# Side-chain changes in a minibinder against PAI 1

A binder for this site faces a mixed chemical problem. Aromatic and aliphatic side chains lie among acidic and amide groups, so covering the nonpolar surface risks stripping water from polar atoms that then need new partners. The target is protease synthase and sporulation negative regulatory protein PAI 1 from an unclassified Candidatus Hydrogenedentes, possibly a single domain of it, and the binder has 94 residues.

Target sequence: MAASEHEPLSFSRLAPCHIPLLIPLETESYPEPWTFNMFMQEVSNENSRFFLMFEGGRLAGYGGFWLLVDEIHITRVTIAPTLRGRGLAKRLMEYLFEAAHHCGAHTAWLEVRASNLRAIRLYEDLGFVHKGCRKAYYQRTNEDAMVMTRTIGTDIG

Starting binder: GAEEFLAEALAEAEEALNDPDDDEDVADAAGIEVEAERDENGDPFLTFKMRVGPFSSEAQVFRQPLHPRKWLIKRLVKRLKAHYRRLVREARRQ

Nothing here is measured in a laboratory: every structure and every effect comes from computational prediction. All changes are in the binder, and each mutant is built on and compared with the incumbent, the best design up to that point.

## Helix 3 and the preceding loop

At the start, helix 3 carries the interface. The first mutant alters it with p.Pro65Gln, p.Lys70Phe and p.Leu72Ile. Pro65 grazes target Asn45, Lys70 has no steady partner, and Leu72 rests on target Trp66 and His73.

The trio is expected to help and becomes the incumbent. Gln65 packs against target Asn45, Phe70 meets target Trp34 and Thr75, and Ile72 adds target Leu68 to its contacts. Binder Gln64 also reaches target Asn47, while binder Trp71 loses a hydrogen bond to target Glu111. Broader nonpolar packing may explain the gain, though the changes cannot be credited separately.

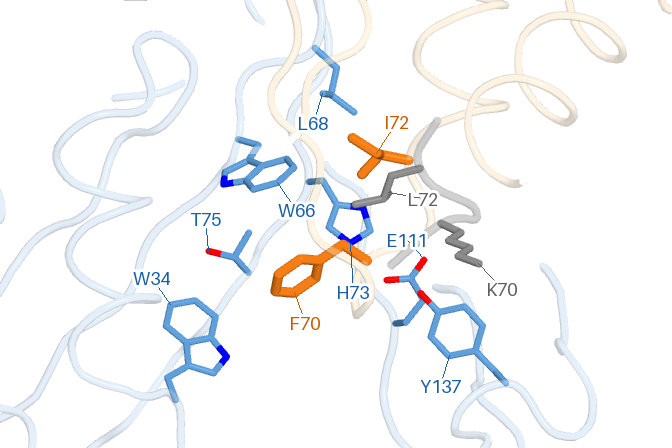
The changes p.Leu72Ile and p.Lys70Phe, with old side chains in gray, new ones in orange, and target residues including Trp34, Trp66, Leu68 and Thr75 in blue. Dashes in these pictures mark polar contacts in a single prediction; the text follows the consensus of the predictions, so the two can differ.

Next come p.Arg75Pro and p.Arg79Ile. Arg75 forms a salt bridge with target Glu71 and lies against target Trp109. Arg79 pairs with target Asp70 and Glu71 and packs on target Val69.

This mutant is predicted to be severely damaging, and no reliable complex emerges. It removes both positive charges facing the acidic patch and puts proline inside a helix; either could be responsible.

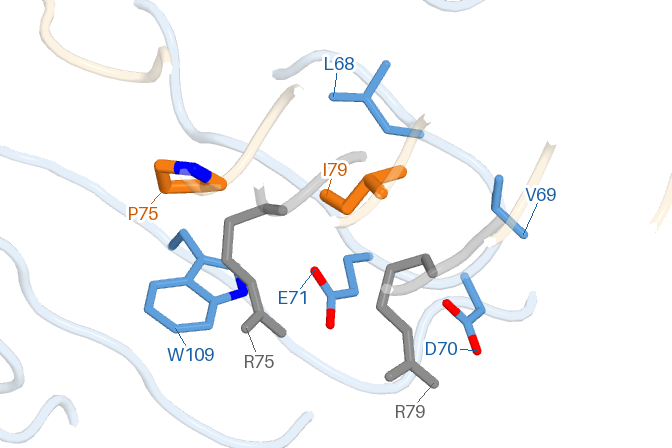
The changes p.Arg79Ile and p.Arg75Pro beside target Val69, Asp70, Glu71 and Trp109.

Another mutant combines p.Phe62Ser, p.Gln65Asn and p.Phe70Glu. Loop residue Phe62 touches target Val69, Gln65 touches target Asn45, and Phe70 covers target Trp34 and Thr75.

The combination is expected to hurt badly, leaving the binder's placement uncertain. Trading two aromatic rings for polar groups probably sacrifices too much packing, although the shorter residue at 65 may contribute.

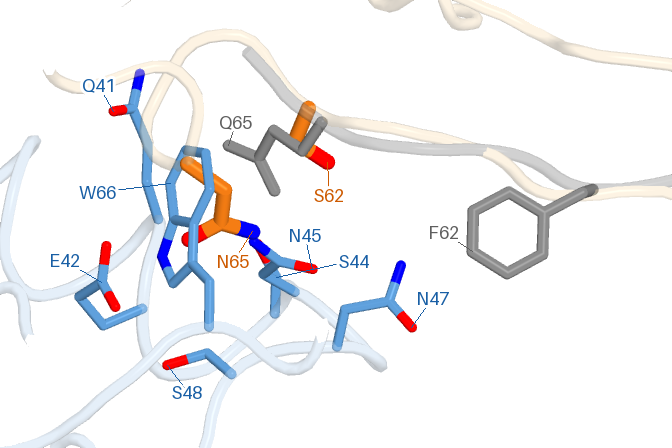
The changes p.Gln65Asn and p.Phe62Ser, overlaid on the earlier pose near target Gln41, Asn45 and Asn47.

The pair p.Phe62Thr and p.Arg79Asp replaces the ring on target Val69 and the arginine bridging target Asp70 and Glu71.

Heavy damage is predicted, with no dependable pose. Aspartate would face two like charges, a plausible cause that cannot be separated from the loss of the ring.

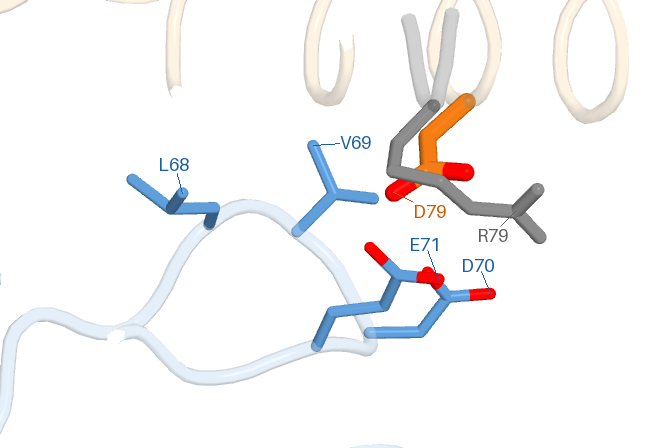
The change p.Arg79Asp, overlaid on the earlier pose beside target Leu68, Val69, Asp70 and Glu71.

With p.Gln64Glu and p.Leu66Phe, attention returns to the start of helix 3. Gln64 hydrogen-bonds to target Asn47, and Leu66 only brushes target Trp66.

These changes are expected to hurt greatly, and the complex cannot be modelled with confidence. Glutamate lacks glutamine's hydrogen-bond donor and phenylalanine needs more room than leucine, but which matters is unresolved.

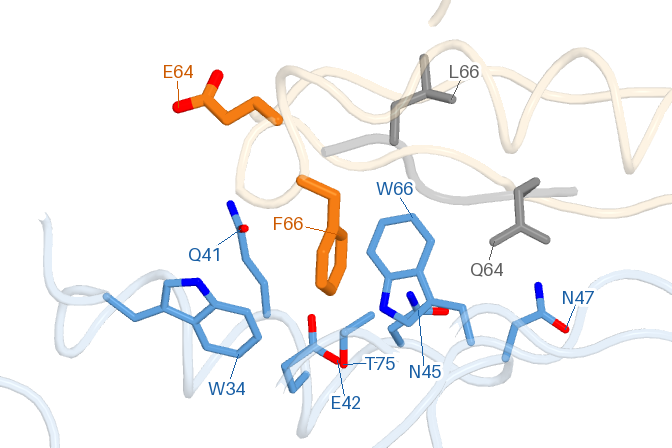
The changes p.Gln64Glu and p.Leu66Phe, overlaid on the earlier pose near target Trp34, Glu42, Asn47 and Trp66.

On its own, p.Arg79Ala trims the side chain that lies on target Val69 and pairs with target Asp70 and Glu71.

This single change is predicted to be highly damaging, and the binder finds no convincing position. Alanine suits helices and introduces no repulsion, so the likely cause is the loss of arginine's charge and reach. That loss could also account for both earlier mutants at this position.

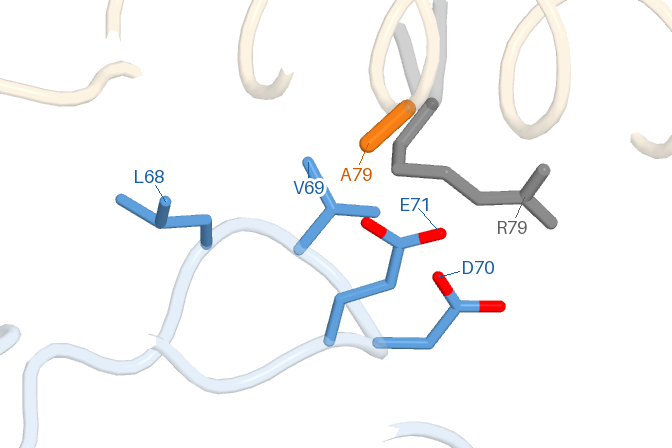
The change p.Arg79Ala opposite target Val69, Asp70 and Glu71.

The reversion p.Gln65Pro restores the starting residue where glutamine packs against target Asn45.

It is expected to hurt. Proline still touches Asn45, but the neighbors rearrange: binder Phe62 moves from target Val69 to target Asn47, binder Gln64 loses its packing there, and binder His67 gains target Trp34. Proline's rigid backbone may reshape the entry to the helix, and Gln65 stays.

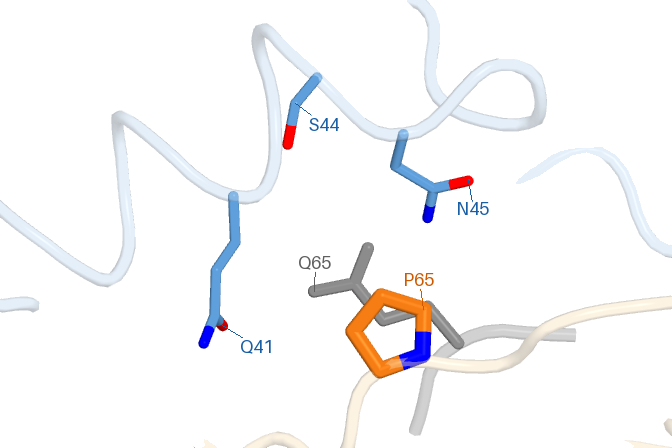
The change p.Gln65Pro near target Gln41, Ser44 and Asn45.

## Helix positions 66 and 70

The next mutant carries p.Leu66Asn and p.Phe70Tyr. In the incumbent, Leu66 has only glancing contact with target Trp66, while Phe70 sits on target Trp34 and Thr75.

The pair is predicted to be strongly advantageous and becomes the incumbent. The binder shifts, Asn66 hydrogen-bonds to target Gln139, and Tyr70 has no steady contact. The binder's strands join the interface, with Asp39 and Ser57 hydrogen-bonding to target Asn37 and Asn47, respectively, and Ala59 packing on target Trp66. Binder Phe62, Gln64 and Gln65 leave their former partners. The benefit probably comes from this new arrangement as a whole.

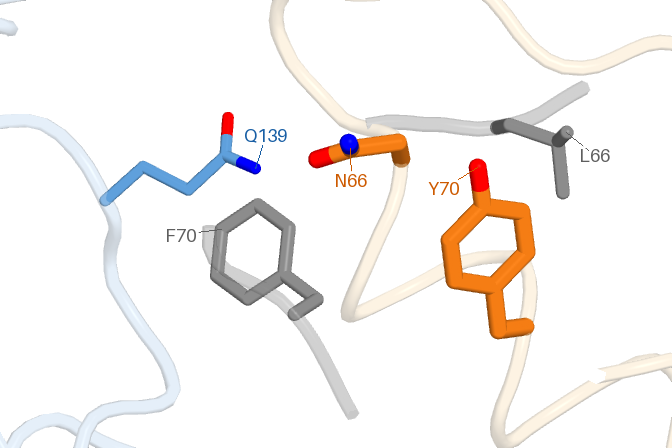
The changes p.Phe70Tyr and p.Leu66Asn with target Gln139, the old binder overlaid on the new pose.

Applying p.Asn66Leu removes the amide that bonds to target Gln139 while keeping Tyr70.

The reversion is expected to hurt severely, and no trustworthy pose remains. Tyr70 therefore does not deliver the gain alone, and the shifted arrangement seems to favor a small polar residue at 66.

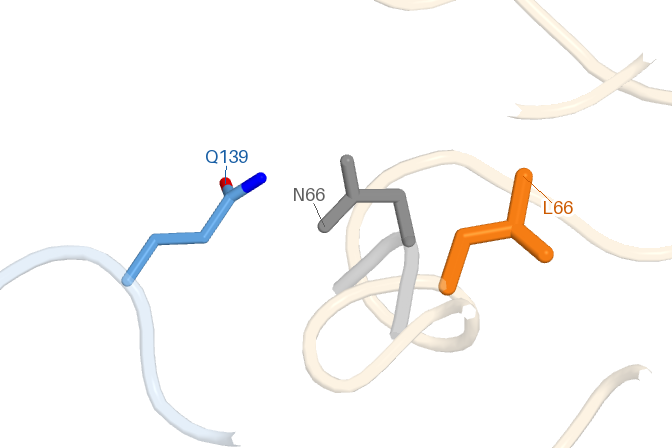
The change p.Asn66Leu, overlaid on the earlier pose beside target Gln139.

## The strands, loop and adjoining helix

The change p.Phe62Tyr adds a hydroxyl to a ring that now lies against target Asn37, Met38 and Gln41.

It is predicted to be advantageous and is carried forward. Tyr62 keeps Asn37 and Met38 but not Gln41, and binder Asn66 loses its hydrogen bond to target Gln139. A hydroxyl may suit this partly polar surface, but the contacts do not explain the gain.

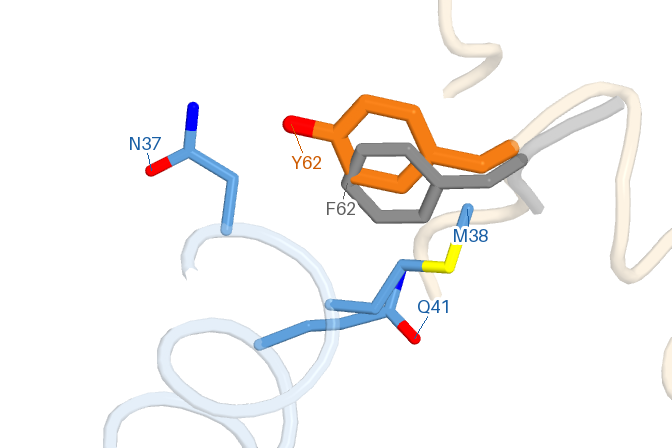
The change p.Phe62Tyr against target Asn37, Met38 and Gln41.

In strand 2, p.Phe45Gln replaces a residue with no lasting target contact.

The effect is predicted to be very damaging, with no reliable docking. Interface contacts offer no explanation; the ring may instead support the binder's own fold.

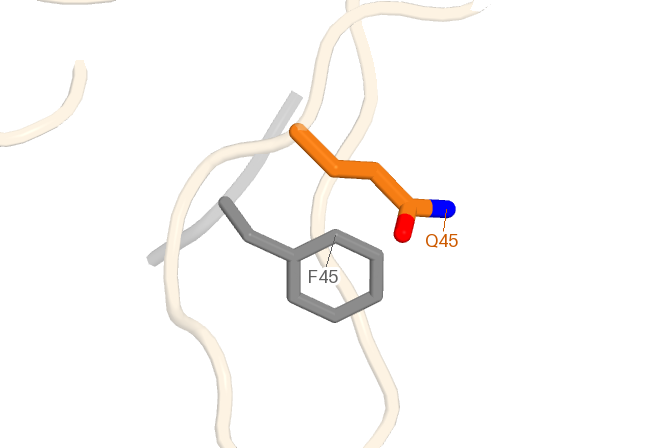
The change p.Phe45Gln, overlaid on the earlier pose, with no target residue close enough to show.

A further mutant joins p.Gln60Asn, p.Gln65Arg and p.Arg79Glu. Gln60 packs on target Gln41 and Gln65 on target Met38. Arg79 lies over target Leu68 and Val69 and keeps its salt bridges to target Asp70 and Glu71.

Together they are expected to hurt greatly, and the pose becomes uncertain. Charge reversal at 79 is the likeliest cause, given the alanine result, so little can be concluded about the other changes.

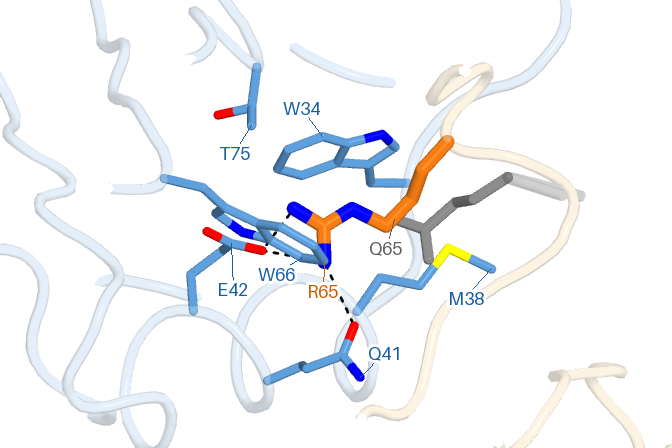
The change p.Gln65Arg near target Trp34, Met38, Gln41 and Glu42.

The changes p.Ser56Gly, p.Asn66Leu and p.Leu80Val span strand 3 and helix 3. Ser56 has no regular partner, Asn66 now just grazes target Gln139, and Leu80 packs on target Val69.

Substantial damage is predicted. The binder adopts a different pose, in which Gly56 makes no steady contact, Leu66 skims target Asn45, and Val80 scarcely reaches target Val69. A more flexible strand, the lost amide and a shorter nonpolar side chain could each contribute.

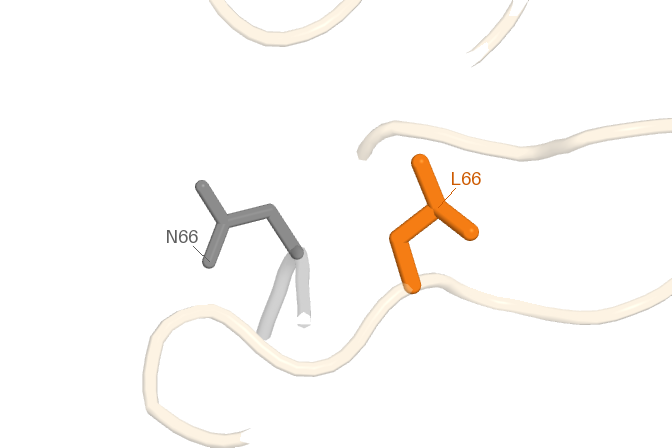
The change p.Asn66Leu, with the old binder overlaid on the new pose and no target residue within range.

Made alone in the Tyr62 incumbent, p.Asn66Leu replaces an amide only lightly touching target Gln139.

It is expected to hurt, though less than the triple change. Leu66 finds no steady partner. Since the hydrogen bond is already absent, that bond cannot fully explain the preference for asparagine; leucine may be unfavorable at a position left exposed to water.

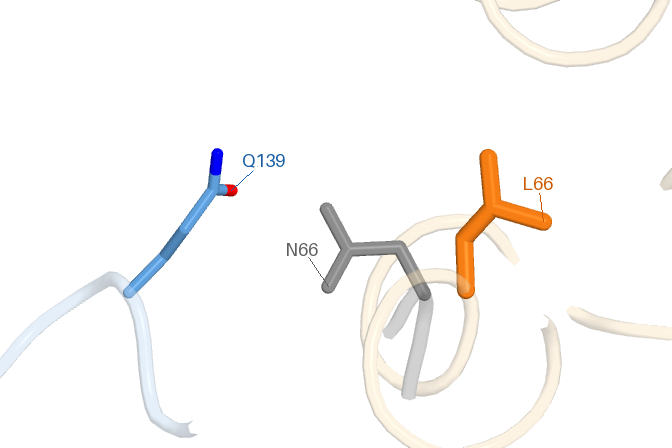
The change p.Asn66Leu near target Gln139.

The change p.Arg69Ile replaces a helix 3 residue that forms a salt bridge with target Glu42 and packs on target Trp66.

It is predicted to be seriously damaging. The binder sits differently, and Ile69 has no lasting target contact. The short, branched side chain apparently supplies neither the charge nor the reach needed here.

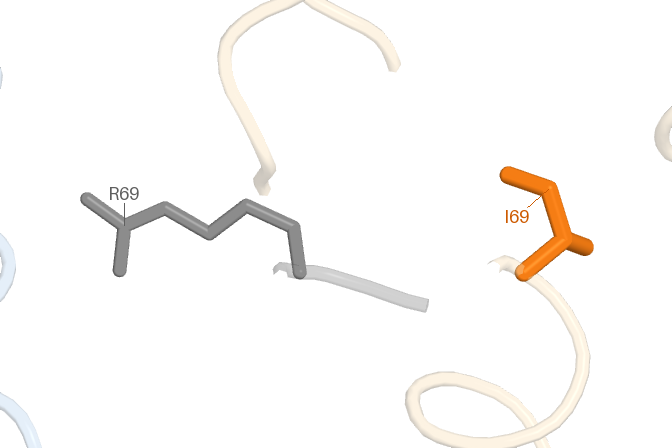
The change p.Arg69Ile, with the old binder overlaid on the new pose and no target residue near enough to draw.

## The whole interface

The best design is the Tyr62 incumbent, carrying p.Phe62Tyr, p.Pro65Gln, p.Leu66Asn, p.Lys70Tyr and p.Leu72Ile. It is predicted to be far better than the start, with a confidently modelled interface.

Final binder: GAEEFLAEALAEAEEALNDPDDDEDVADAAGIEVEAERDENGDPFLTFKMRVGPFSSEAQVYRQQNHPRYWIIKRLVKRLKAHYRRLVREARRQ

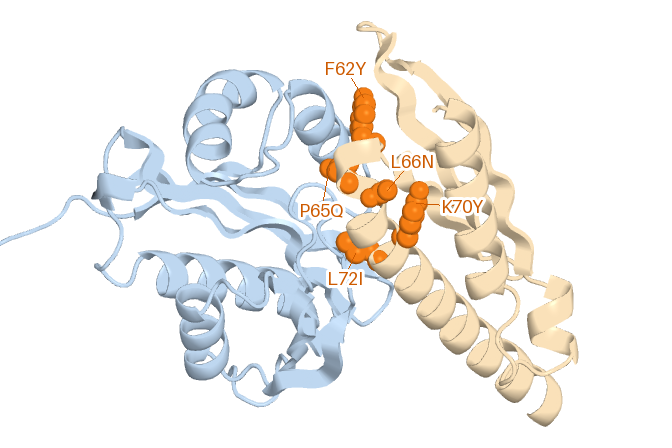
The final complex, with the target in pale blue, the binder in pale orange, and side chains that differ from the start as orange spheres.

The predictions favor long, positively charged binder side chains opposite the target's acids: Arg79 at Asp70 and Glu71, and Arg69 at Glu42. Binder Arg75 also pairs with target Glu71, though it is never changed alone. Nonpolar packing accompanies these charges, with binder Ile72, Leu76 and Leu80 along target Trp66, Leu68 and Val69, and binder Trp71 against target His73, Trp109 and Tyr137. These contacts are modelled, but their individual value is untested.

Around the start of helix 3, the predictions favor tyrosine at binder position 62, glutamine over proline at 65, and asparagine over leucine at 66. They argue against neutral or acidic replacements for Arg79, against isoleucine at 69, and against making binder Phe45 polar, even though it has no steady contact with the target.